The binder covered a patch of Arabidopsis thaliana LOG2, a cytokinin riboside 5'-monophosphate phosphoribohydrolase, where helices and an adjoining loop set hydrophobic side chains among polar and basic ones. Every structure and binding effect described here was a computational prediction, not a measurement.

Target sequence: MEETKSRFRRICVFCGSSSGNKTTYHDAALQLAHQLVERNIDLVYGGGSVGLMGLISQAVHDGGRHVLGIIPKSLAPREITGESIGEVITVSTMHQRKAEMGRQADAFIALPGGYGTFEELLEVITWSQLGIHTKPVGLLNVDGFYDSLLTFIDKAVDEGFVSSTARRIIVSAPNAPQLLQLLEEYVPKHDDFVSKMVWDNTTDAFTLEGDSF

Starting binder, a helical design of 71 residues: SKYTEEDARYEVAEAISELQANGLSLQEAMDELERRYERDIETSSGDQRKIYRLKLAIIRESKRRYREMLS

Predicted structure:
């Protein structure tokens, strides 16, 4: 029996559908994939085989780890997303896709990308603020890609729009080995309080058997 | 397979996102879901009622955290 090197079974990666304009983005996606494989961490992502998404999913799959893509029905045609890599779960809506990606993951990492990546990143941060999850959220700050975003968030903290507690939801590092180490060390401030509050506000732990509803 | 607290948390998150896509603010979406779950509890029974009670607890905690974010 072999132990995993990480407390995470699966990490969700948000990243661009393009590869960007520098080889450093490509190299960072591969380095992250190799680190996931080396640590026995599976991948969940938005599906498809294009851009950085295709690069990391293929590299993790080739390394022998499980790859899970979550694709809404509207994007299921291969012409839109490319050939599937690993296992695919099809869901009805984009809201279901994002929720399922979150449910399947123990942590989140954003690689460089565009507005879709930023939306996904900010959503999981907001979910943490709302107590939906206590999972760590990491920014892989390749070649300073996220410097301006982090500076702006720090300004929002200084101006009183983001609390210092909320600022600590995000960790960042310039490379995958450092980022994964920070994620492993992450301790959510509200972990015990949120779990206890929800449990105390219901009568019992709830268990459903199959589809008997 | 068993329905877990985590399943309920992500279903609430999905519902919030859906209401926001339909034009509600975060506050409005959470207020609306709280009202819906309160009604769903009153009109359901068995395991379904337990699910709605769990979702109500989740949305109430999310609303409390949101008020904390505003302070």

The binder's first helix lay across target His95, Arg103, Trp127 and Lys135, while its third met target Leu130. Each mutant was made from, and compared with, the best design so far, called the reference.

## Mutant 1

Arg9Ile and Ser62Leu replaced an arginine resting on target Ile132 and a serine hydrogen-bonded to the backbone of target Leu130. For binding to the target, the pair was predicted to be very harmful. No reliable pose emerged, so contacts could not explain the result, although neither new side chain could form hydrogen bonds.

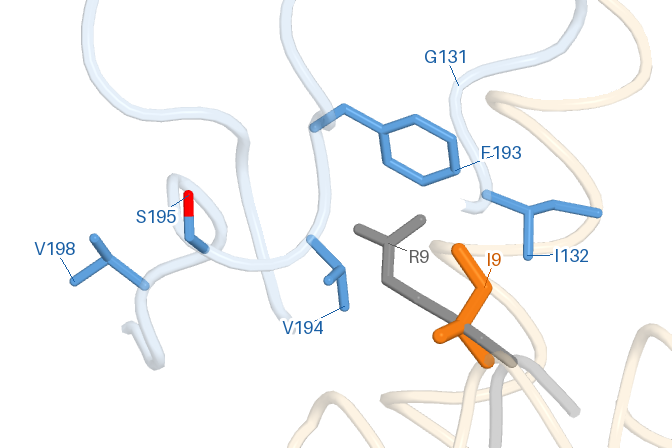
Arg9Ile, with the old side chain in gray, the new in orange, and target residues including Gly131, Ile132 and Val194 in blue. In every panel, a dashed line is a polar contact in that particular model; the text goes by what most predictions agree on, which may be fewer bonds.

## Mutant 2

Glu6Asn and Glu18Thr replaced two glutamates, one salt-bridged to target Lys135 and one lying against target His95. These edits were expected to strengthen the complex, and the mutant became the reference.

In a shifted pose, Asn6 hydrogen-bonded to target Lys135 and the Arg103 backbone, and Thr18 to target His95. An amide can both donate and accept hydrogen bonds, which may have suited position 6, but neither edit was tested alone.

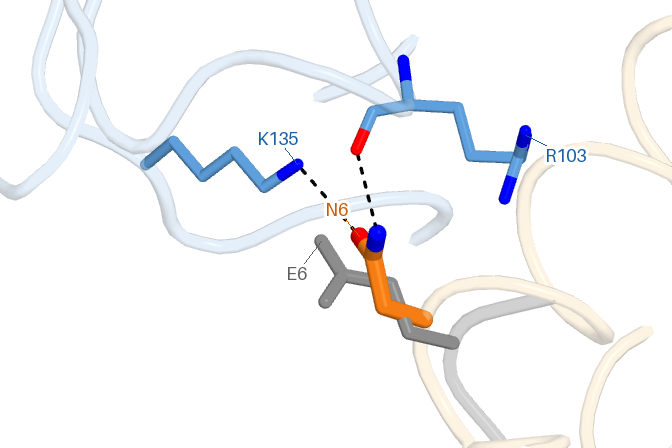
Glu6Asn beside target Arg103 and Lys135.

## Mutant 3

Ser17Glu changed a serine touching target His95, and Lys50Glu a lysine that paired with target Asp204 and leaned on Phe206. Our model estimated that the edits diminished binding.

Glu17 gained a salt bridge to target Lys98 but sat close to target Glu123. Glu50 hydrogen-bonded to target Thr202 and gave up the Asp204 pairing. Putting negative charge near acidic target residues probably outweighed the gains.

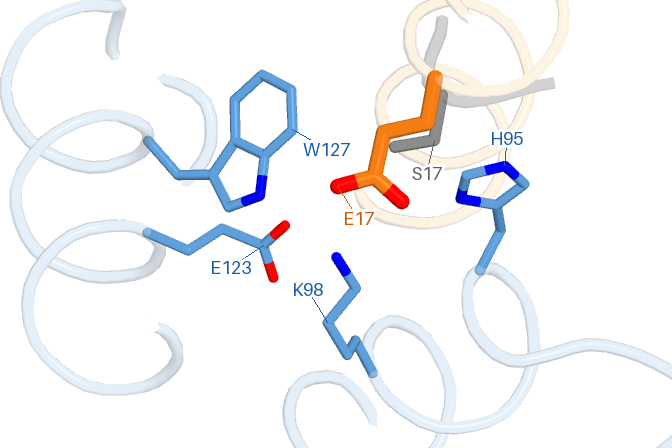
Ser17Glu among target His95, Lys98, Glu123 and Trp127.

## Mutant 4

Tyr10Phe removed the hydroxyl from a ring lying on target Ala99, Gly102 and Arg103, while Arg53Lys changed a residue without a lasting target contact. Binding-wise, the variant was predicted to be improved, and both edits were carried forward.

Phe10 kept those neighbors and added target Trp127, His133 and Lys135, while Lys53 remained unengaged. The less polar ring plausibly settled in more fully, though the two effects were not separated.

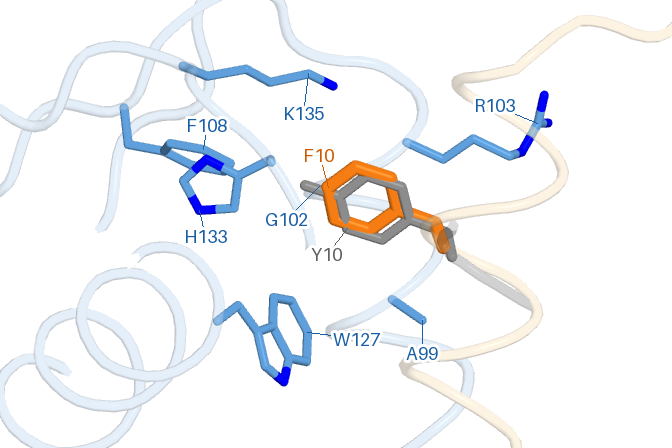
Tyr10Phe with target residues including Ala99, Arg103, Trp127 and His133.

## Mutant 5

Asn6Glu removed the amide bonded to target Arg103 and Lys135, and Ser62Ile the hydroxyl bonded to the target Leu130 backbone. For modelled binding, the combination was harmful.

Glu6 recovered its salt bridge to target Lys135, Ile62 rested on target Leu130, and the pose shifted. Each edit sacrificed a hydrogen bond to the target backbone, so either could have been responsible.

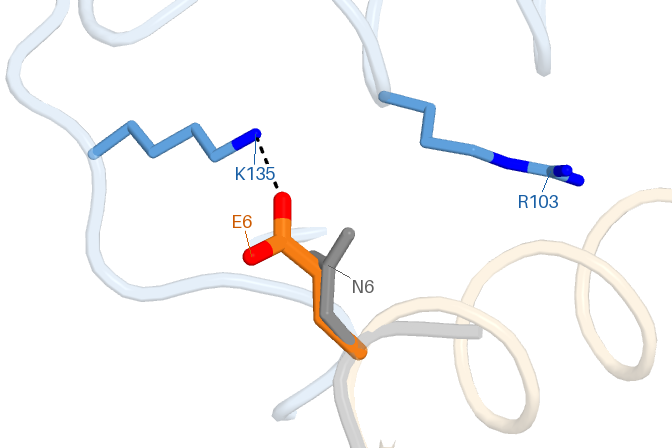
Asn6Glu next to target Arg103 and Lys135.

## Mutant 6

Ala13Gly and Ala21Ser altered alanines touching target Trp127 and His95, respectively. The edits were expected to leave the strength of the complex about unchanged, and the reference stayed.

Gly13 only grazed target Trp127 and Ile132, whereas Ser21 added a hydrogen bond to target His95. A small packing loss may have offset a small polar gain.

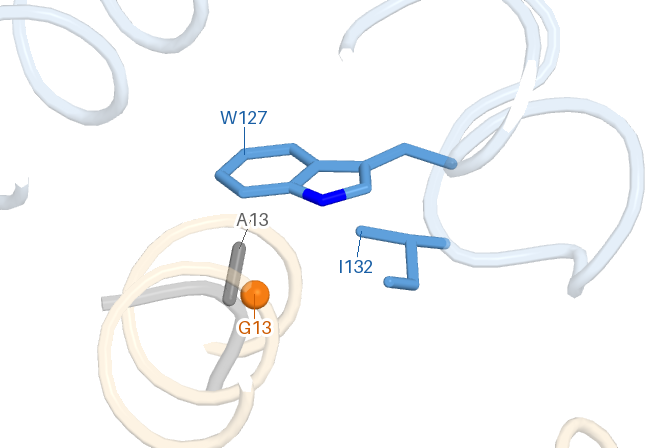
Ala13Gly near target Trp127 and Ile132.

## Mutant 7

Glu5Phe replaced a glutamate hydrogen-bonded to target Ser195 and close to Asp192. Arg9Tyr replaced an arginine that bonded to the target backbone at Gly131 and Ile132 and paired with Asp192. Our model estimated that these edits greatly diminished binding.

There was no trustworthy pose to inspect. Both mutants lacking Arg9 had now fared very badly, suggesting that its polar contacts mattered, although each carried another edit.

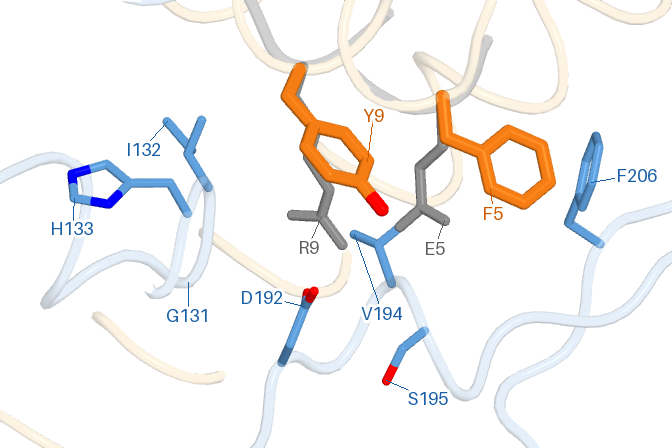
Arg9Tyr and Glu5Phe with target residues including Gly131, Ile132, Asp192 and Ser195.

## Mutant 8

Ala13Gly, Ala21Ser and Ser62Ile returned, joined by Asn22Glu. The first three positions had touched target Trp127, His95 and Leu130, respectively, while Asn22 had no steady partner. In predicted binding, the variant was slightly improved, and it became the reference.

Ile62 reached target Leu130 and Ile132, Ser21 hydrogen-bonded to target His95, and Gly13 and Glu22 made little or no contact. The pose shifted, bringing binder Glu5 against target Lys196 and Met197. That also happened in mutant 5, so the wider hydrophobic contact at position 62 was an appealing explanation, but no single edit could be credited.

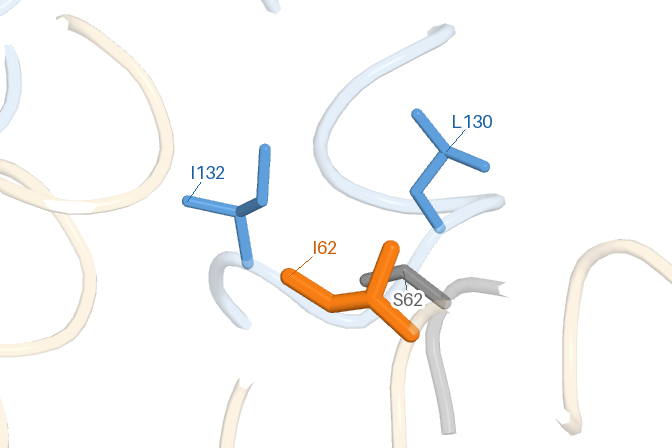
Ser62Ile beside target Leu130 and Ile132.

## Mutant 9

Glu14His, Ser17Asn, Leu54Phe and Met69His came together. On the target, the glutamate had touched His95, Gln96 and Ala99, the serine His95, the leucine Met197 and Phe206, and the methionine Gln129. For binding, the set was computed to be very harmful.

His14 kept the same neighbors, Asn17 bonded to target Glu123, and His69 to the target Gln129 backbone. Phe54 left target Phe206, and binder Glu5 lost target Met197. The bulkier ring may have disturbed that region, but the contacts did not clearly explain so large a decline.

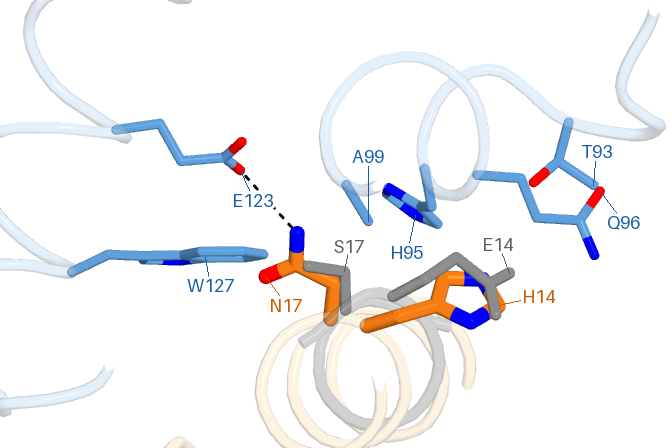
Glu14His and Ser17Asn with target residues including His95, Gln96, Ala99 and Glu123.

## Mutant 10

Asn6Glu and Phe10Tyr restored two starting residues, replacing the amide bonded to target Arg103 and Lys135 and the ring nestled between target Ala99, Trp127 and their neighbors. The reversions were expected to weaken the complex.

Tyr10 hydrogen-bonded to target Lys135 and the Gly102 backbone, and Glu6 again traded its hydrogen bonds for a salt bridge. These interactions perhaps failed to repay the cost of stripping water from a hydroxyl and a carboxylate.

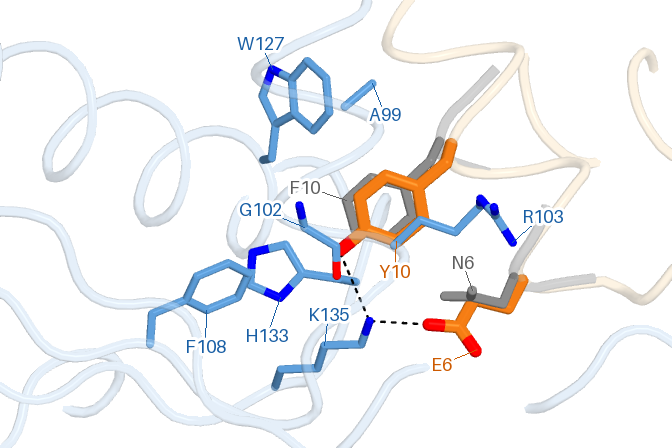
Phe10Tyr and Asn6Glu with target residues including Gly102, Arg103, Trp127 and Lys135.

## Mutant 11

Glu61Leu changed a residue lying against target Met197 and Leu208, and Arg65Tyr one against target Leu130 and Gly131. Our model estimated that the pair reduced binding.

Leu61 met target Asp192 and Val194 instead, while Tyr65 kept the old contacts and added target His190 and a hydrogen bond to Asp192. Binder positions 5 and 61 both lost target Met197, which may have cost more than the new contacts supplied.

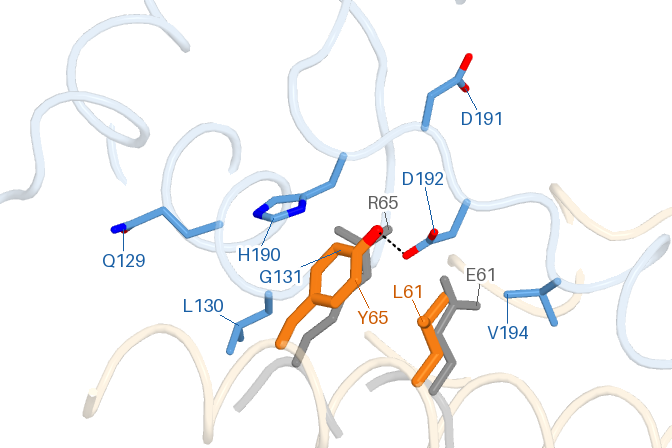
Arg65Tyr and Glu61Leu with target residues including Leu130, His190, Asp192 and Val194.

## Mutant 12

This mutant combined Asn6Glu, Thr18Glu, Ile62Leu and Leu70Val. Asn6 had bonded to target Arg103 and Lys135, Thr18 had brushed target His95, Ile62 had covered target Leu130 and Ile132, and Leu70 had no stable contact. Binding-wise, the variant was predicted to be impaired.

Leu62 added target Gly131, Glu18 rested on target His95, and Val70 stayed unengaged. Glu6 again lacked the bond to the target Arg103 backbone, a likely liability shared with mutants 5 and 10, though never isolated.

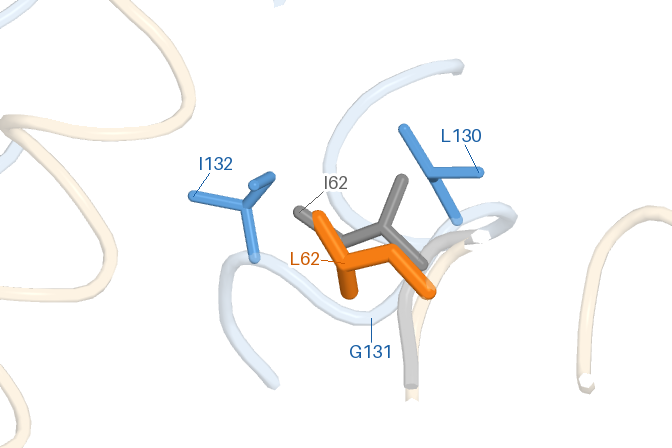
Ile62Leu beside target Leu130, Gly131 and Ile132.

## Mutant 13

Glu5Leu replaced a residue that touched target Lys196 and bonded to the Met197 backbone, and Ser21Tyr one bonded to target His95. For binding to the target, the edits were predicted to be detrimental.

Leu5 lay on target Val194 and Ser195, and Tyr21 against target His95. Both hydrogen bonds were gone, and nonpolar contact apparently did not make up for them.

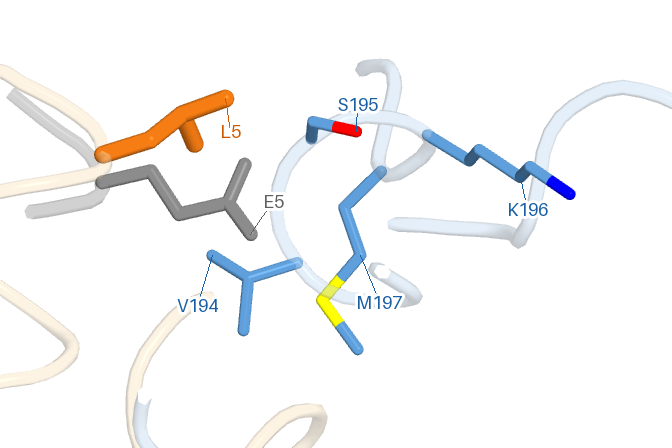
Glu5Leu alongside target Val194, Ser195, Lys196 and Met197.

## Mutant 14

Asn6Tyr and Ile62Phe put rings in place of the amide bonded to target Arg103 and Lys135 and the branched chain on target Leu130 and Ile132. They were expected to weaken the complex severely.

Tyr6 still hydrogen-bonded to both partners, and Phe62 added target Gly131, so the local contacts offered little explanation. Binder Asp7, Phe10 and Leu26 lost packing against target Arg103, Lys135 and Leu130, respectively, hinting that the rings crowded their neighbors.

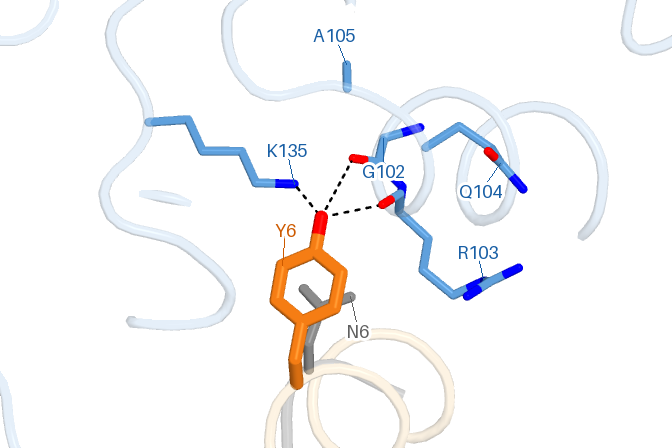
Asn6Tyr with target residues including Gly102, Arg103 and Lys135.

## The resulting design

Mutant 8 was the best overall, with far better predicted binding than the start. It carried Glu6Asn, Tyr10Phe, Ala13Gly, Glu18Thr, Ala21Ser, Asn22Glu, Arg53Lys and Ser62Ile.

Final sequence: SKYTENDARFEVGEAISTLQSEGLSLQEAMDELERRYERDIETSSGDQRKIYKLKLAIIREIKRRYREMLS

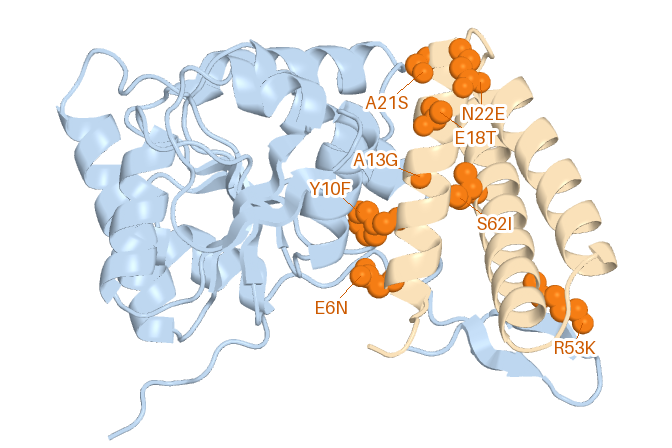
The final complex, with the target in pale blue, the binder in pale orange, and side chains that differ from the start as orange spheres.

Since edits always came in groups, preferences at single positions remained inferences. On the binder's first helix, the predictions favored a small amide at 6 for target Arg103 and Lys135, arginine at 9 for target Gly131 and Ile132, and phenylalanine at 10 against target Trp127. They also favored glutamate at 5 for the target Met197 backbone and small polar residues at 17 and 21 beside target His95.

On the third helix, they favored isoleucine at 62 over target Leu130 and Ile132, with binder Lys50, Leu54 and Glu61 retained against the target's tail around Met197 and Phe206. They disfavored designs with acids at binder positions 6, 17 or 50, hydrophobic replacements at 5 or 9, or bulky rings at 6, 21, 54, 62 or 65.